Editing a nanobody against a plant yippee-like protein

The target was a yippee-like protein from green plants, possibly a single domain of it: MGRLFIEYLEGRVYCCAGCHQHIAPHSKLISRQFHSKAGRAYLFGDVVNVALGPEEERLMTTGAHVVRDVTCSRCLKALGWRYERAHEPSQRYKEGKTILERVNVVVVHTAASDGARPPRSGYAIGGDDDSSDDECPV

The starting binder was a nanobody of 115 residues: QVQLQESGGGLVQAGGSLRLSCAASGSVIGLGELTWYRQAPGKQREWVATMVTRRLKFYASSVEGRFTLSRDNAKNTVYLQMNSLKPEDTAVYYCNLNYGMKSYWGQGTQVTVSS

Predicted complex (target, then binder):
């Protein structure tokens, strides 16, 4: 299958575990604290290089949602889903955002021109808040 | 297993303030998505506010600007600071925690705002 548009992302990038296509930059990560039946899941504000399936209603622990499955546009690996609508008001913050399941992605660091890396630090574990231990169901 | 305990409710004059607490029991590792609901007698439960992360917070339009969420991870507690209270804020307030593929509810705490 030919590629029409493939976006290249720089820095810390979440890639398809099957083919390493770039899927989302870390700067679009909203939360790493979600869990699905497949384990930990990441909520992103936007993703690239994916194909969307049809709208489906899906009942989740957090209530009924309308979602579209998200697959890698290159290798067709299932990656997660995008929330289209949430029936519960407490869940409407998810609308337009995408779950990527951790088992389906790998994190790589894409070097720009010089290959420089941030220095390691014994106390810099994440980069967001201290809630890396939180567990939110999808 | 996780248990939730709300506290901080009470009787307050209109225009006053209260701070509600929702404490998760045990040595739970972190918190999940915590939501405050309220329910007046004979009415449907109403969504008030949701904390997804320390920085990602959402409020119902009826309370935005008056209510503020915060959390203390050392105590596994989320707070709802309620300012400029109105009689229509009178309700039992419940916290709900979505954590580890399960949903947990507290017993509720009564807030009464007199005119």
């Amino acid at each position: 299958m030919g590629r029409l548009f493939i976006e290249y992302l720089e820095g810390r990038v979440y890639c398809c575990a099957g083919c390493h296509q770039h899927i989302a930059p870390h700067s679009k990560l909203i939360s790493r604290q979600f869990h699905s039946k497949a384990g930990r899941a990441y909520l992103f504000g936007d993703v690239v290089n994916v194909a969307l399936g049809p709208e489906e209603e899906r009942l989740m622990t957090t209530g009924a949602h309308v979602v579209r499955d998200v697959t890698c546009s290159r290798c067709l690996k299932a990656l997660g889903w995008r929330y289209e609508r949430a029936h519960e008001p407490s869940q409407r913050y998810k609308e337009g955002k995408t779950i990527l399941e951790r088992v389906n992605v790998v994190v790589v660091h894409t070097a720009a021109s010089d290959g420089a890396r941030p220095p390691r630090s014994g106390y810099a574990i994440g980069g967001d808040d201290d809630s890396s231990d939180d567990e939110c169901p999808v | 297993q996780v248990q939730l305990q709300e506290s901080g409710g009470g009787l307050v004059q209109a225009g006053g303030s209260l701070r509600l607490s929702c404490a998760a029991s045990g040595s739970v590792i972190g918190l999940g998505e915590l939501t405050w609901y309220r329910q007046a007698p004979g009415k449907q439960r109403e969504w008030v506010a949701t904390m997804v992360t320390r920085r990602l917070k959402f409020y119902a339009s009826s309370v935005e600007g008056r209510f503020t969420l915060s959390r203390d991870n050392a105590k596994n507690t989320v707070y709802l600071q309620m300012n400029s209270l109105k009689p229509e804020d009178t309700a039992v307030y419940y916290c709900n925690l979505n954590y580890g593929m399960k949903s947990y509810w507290g017993q509720g705490t009564q807030v009464t705002v007199s005119s």

Residues are numbered sequentially along each chain, without an antibody numbering scheme. All structures and outcomes here were computed, and none was checked by experiment.

The site combined a helical patch of the target, around P89, S90, Q91 and Y93, with loops including an acidic tail near D133, D134 and E135. At the helical patch, binder E33 hydrogen-bonded to target Q91 and Y93, with binder Y37, W47, V52 and F58 making contacts nearby. The binder's CDR1 and CDR3 loops ran along the tail, and its framework R71 formed a salt bridge with target D134. Every edit was made in the binder, and each design was compared with the template, meaning the best design up to that point.

When E33V/F58Y was made in the starting binder, predicted binding fell sharply. E33, in CDR1, had hydrogen-bonded to target Q91 and Y93 and rested against Y93 and C136, while F58, in CDR2, had also leaned on Y93. The edited binder could not be placed with confidence. Valine has no side-chain hydrogen bonds to offer, but this design alone could not assign blame. The template was unchanged.

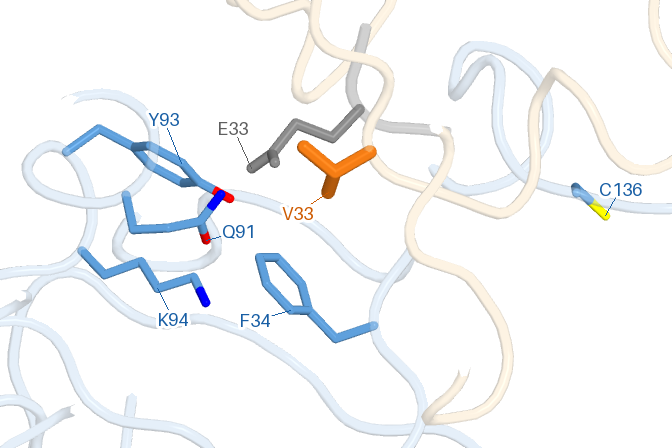
E33V near target Q91, Y93 and C136, with the old side chain gray, the new one orange and target residues blue. Each close-up shows one of several predicted models, with close polar atoms joined by dashes; a bond that most other predictions lack is treated as absent in the text.

The prediction for L31H, in CDR1, was stronger binding. Leucine had held target D134 and E135 through backbone hydrogen bonds. Histidine kept the E135 bond, hydrogen-bonded to D134 and lay against D133 and D134, so its polar ring plausibly suited the acidic tail. The gain came despite losing the R71 salt bridge and the contacts of binder I29 with target D133 and binder E33 with target C136. This design became the template.

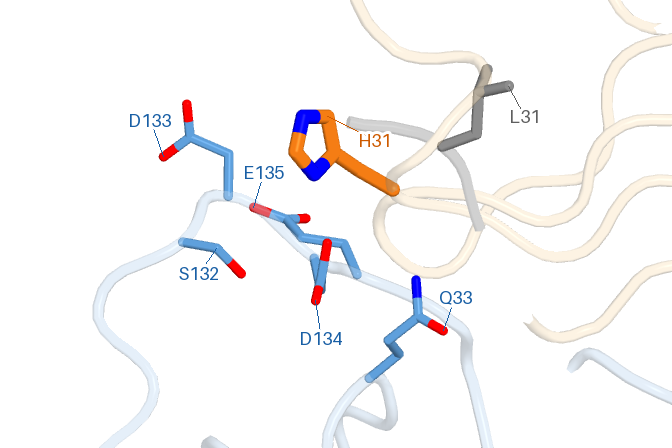
L31H beside target D133, D134 and E135.

Modelled binding under Y99R, in CDR3, was severely impaired. Tyrosine had packed against target E135, and with arginine no reliable pose emerged. A positive charge might seem a natural partner for glutamate, but the broad aromatic ring may have mattered more, either at the contact or in shaping the loop. The edit was dropped.

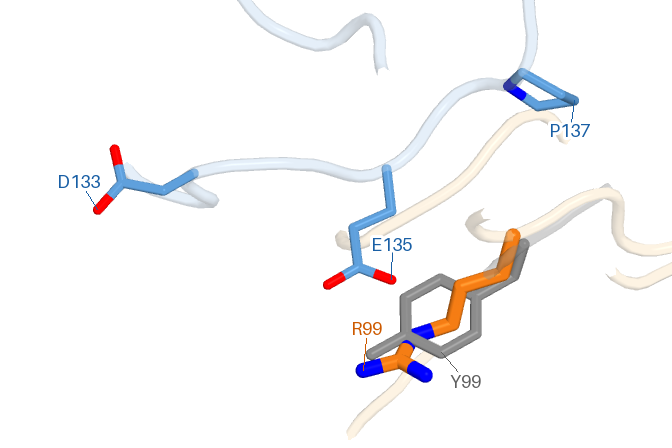
Y99R near target D133, E135 and P137.

For E33V alone, the direction of predicted binding was steeply downward. Again there was no trustworthy pose, so this edit was sufficient to disrupt the model. The likely reason was that a short, nonpolar valine could not replace glutamate's hydrogen bonds to target Q91 and Y93. E33 stayed.

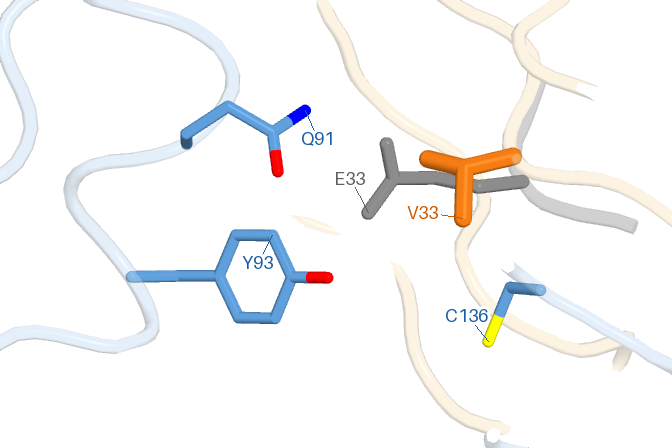
E33V facing target Q91, Y93 and C136.

With G100A engineered into CDR3, the target was expected to find the binder a looser partner. Alanine kept glycine's backbone hydrogen bond to target E135, and binder M101 even gained a contact with target H35. The contacts therefore did not explain the decline, though the loop may have needed glycine's flexibility. Glycine was retained.

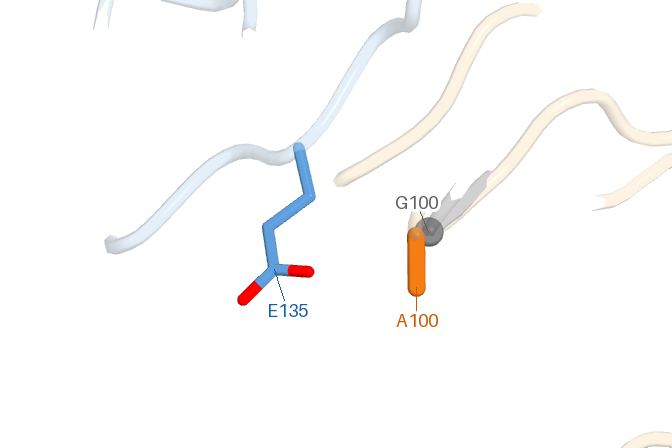
G100A next to target E135.

When F58Y was made by itself, computed binding stayed about where it was. Either ring packed on target Y93, and the added hydroxyl found no hydrogen bond to the target, although binder M101 again met target H35. This suggested that E33V had driven the earlier failure of the pair. The template kept F58.

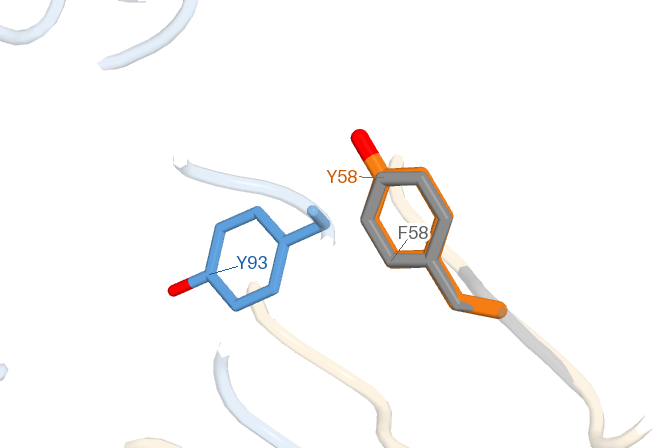
F58Y against target Y93.

The forecast for I29R/T35S was that it strengthened binding. In the template, I29 of CDR1 had no steady contact, whereas arginine lay against target D133, bringing a positive charge toward the acidic tail. Framework position 35 only grazed target S90 as either threonine or serine. Elsewhere, binder Y37 gained a hydrogen bond to target E88, and binder N98 reached target T62. Binder H31 left D133 and now bonded to D134 through its backbone instead. The edits were not tested separately, so neither could take the credit, and both entered the template.

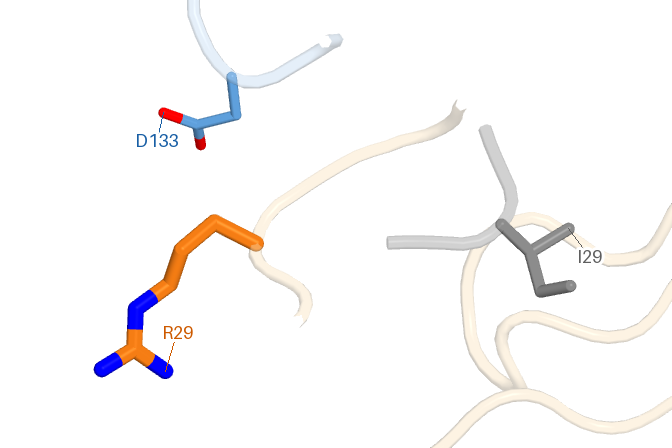
I29R beside target D133, with the old binder laid onto the new pose.

Predicted binding under T50N/F58M, both in CDR2, was greatly impaired. T50 had scarcely reached target S90, while asparagine packed against it and hydrogen-bonded to its backbone. Methionine still touched target Y93. Binder R29 gained a salt bridge to target D133 and binder L56 met Y93, while the bond from binder Y37 to target E88 disappeared. These largely favorable-looking changes did not account for the result. Losing the ring at 58 or crowding position 50 might have been responsible, and neither edit was kept.

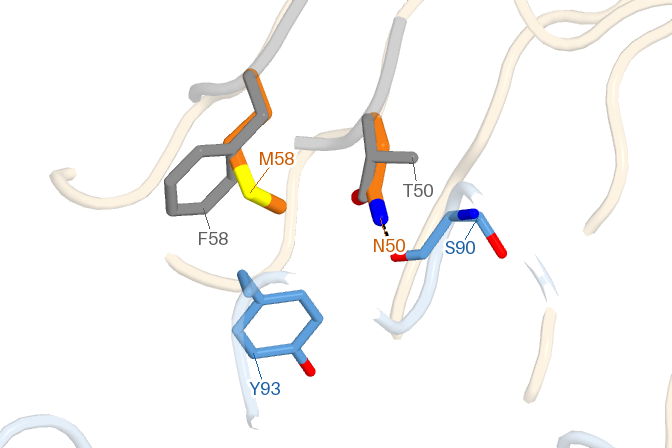
T50N/F58M beside target S90 and Y93.

For N98K, in CDR3, computed binding moved far downward. Lysine touched target T62 and P137 just as asparagine had, but hydrogen bonds were lost from binder Y37 to target E88 and from the backbone of binder M101 to target T61. A long, charged side chain may have fitted poorly between these uncharged residues and shifted its neighbors. N98 remained.

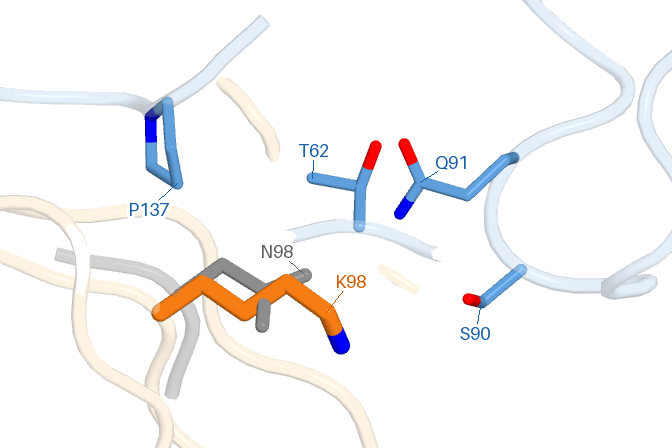
N98K among target T62, S90, Q91 and P137.

With L56D/S103Q engineered in, the model made the binder a much looser partner. L56 in CDR2 had only brushed target I30, and S103 in CDR3 had only brushed target T61, yet the new design had no dependable pose. Aspartate beside a nonpolar isoleucine could have been unfavorable, but the two effects could not be separated. Both edits were discarded.

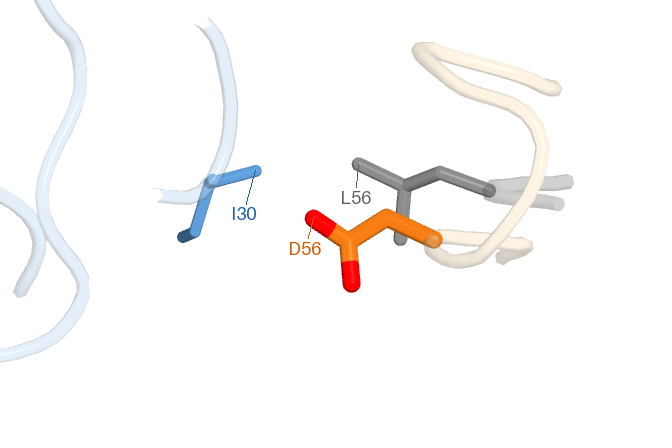
L56D near target I30.

When N98V was made, predicted binding went down a long way. Valine kept the contact with target P137 but lost T62. Although binder L56 settled onto target I30, the hold on the tail loosened: binder R29 left D133, and the backbone bonds from binder H31 to D134 and G100 to E135 were lost. A branched, nonpolar side chain may have distorted CDR3. The template stood.

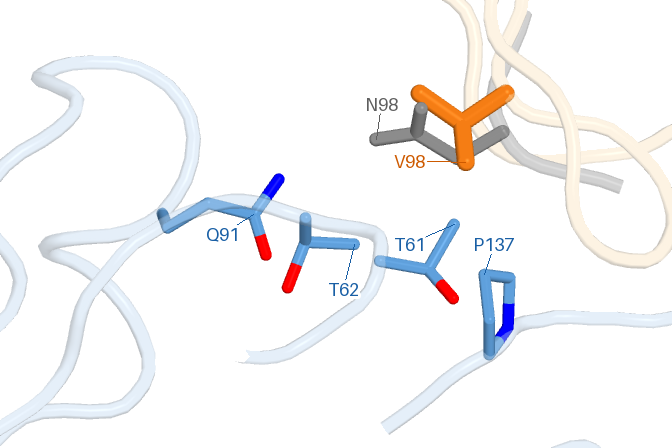
N98V near target T61, T62, Q91 and P137.

The expectation for H31L, which restored the original residue, was stronger binding. Leucine gave up histidine's packing on target D134 but kept the backbone bonds to D134 and E135. Binder T53 now touched D134 and the R71 salt bridge returned, while binder Y37 lost its bond to target E88. Histidine had been favored before I29R/T35S and leucine afterward, so the preference apparently depended on the surrounding residues. This design became the template.

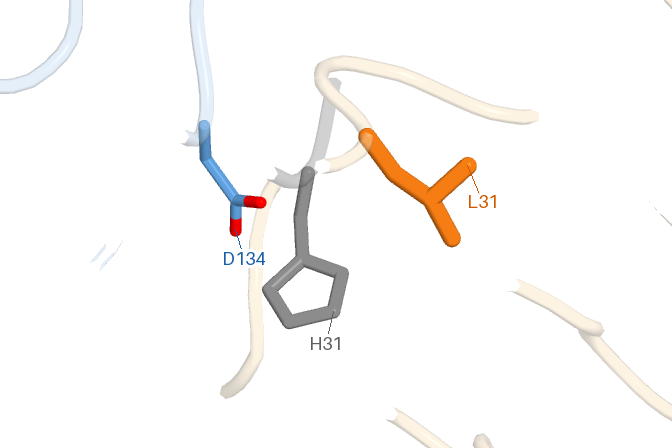
H31L beside target D134.

Modelled binding under N98Y was impaired. The larger ring reached target T61 as well as T62 and P137, but binder G100 lost its backbone bond to target E135 and binder T53 left D134. With lysine, valine and tyrosine all faring worse, the position seemed to suit a compact, neutral, polar residue. Asparagine was kept.

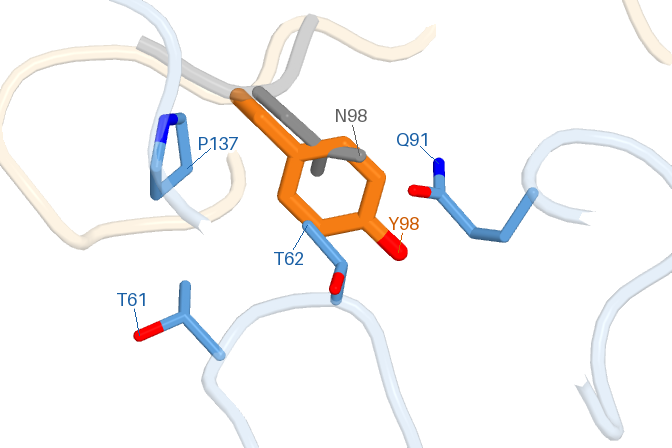
N98Y among target T61, T62, Q91 and P137.

For L56N, predicted binding pointed downward. Asparagine turned leucine's glancing contact with target I30 into a hydrogen bond to its backbone, while binder T53 lost contact with target Q33. The new bond may not have repaid the cost of taking a polar group out of water. Leucine stayed in the template.

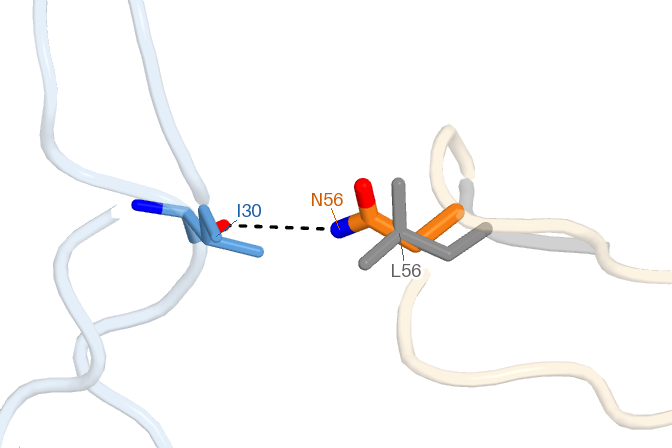
L56N next to target I30.

With G30F engineered into CDR1, the binder was predicted to be a far looser partner. Glycine had hardly touched target D133 and D134, whereas phenylalanine pressed against both and against S132. Binder L31 lost its backbone bond to D134, and binder T53 lost target Q33 and D134. The bulky ring probably displaced the tail, and the edit was rejected.

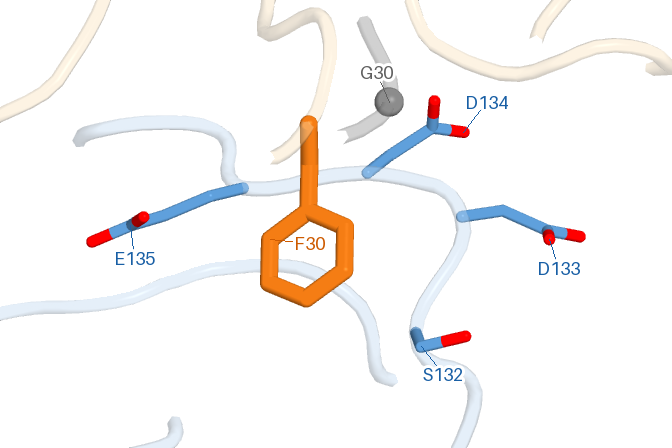
G30F against target S132, D133, D134 and E135.

The best design overall differed from the start only by I29R/T35S, since position 31 had returned to leucine. Its predicted binding was far better than the starting binder's, with moderate confidence in the interface.

Its sequence was: QVQLQESGGGLVQAGGSLRLSCAASGSVRGLGELSWYRQAPGKQREWVATMVTRRLKFYASSVEGRFTLSRDNAKNTVYLQMNSLKPEDTAVYYCNLNYGMKSYWGQGTQVTVSS

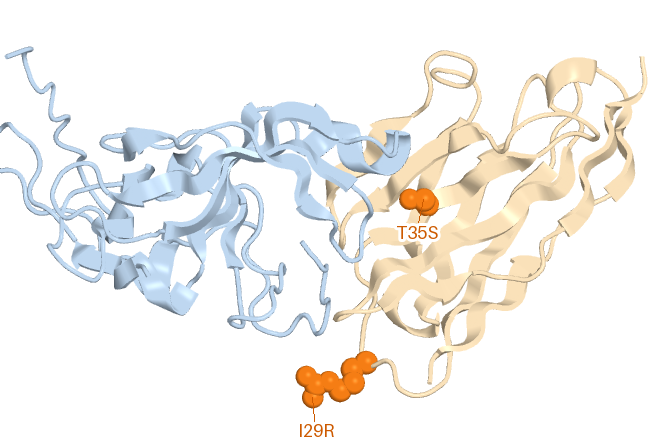
The final complex, with the target pale blue, the binder pale orange and side chains that differ from the start as orange spheres.

At the target's helical patch, the predictions favored binder E33 as a hydrogen-bonding partner for Q91 and Y93, with phenylalanine or tyrosine at binder position 58 against Y93. Binder Y37, W47 and V52 supported this patch but were never varied. Along the acidic tail, the predictions favored backbone bonds from binder L31 and G100, an aromatic Y99 against target E135, and R29 near target D133, introduced together with S35. Binder R45, R54 and R71, also untested, formed salt bridges with target E88, D129 and D134, respectively.

The models also preferred glycine at binder positions 30 and 100, asparagine at 98 and leucine at 56. They argued against enlarging those glycines, making 33 nonpolar or 56 polar, and placing positive charge at 98 or 99. An added contact was no guarantee of better predicted binding, especially when it came at the cost of the backbone bonds to the target's tail.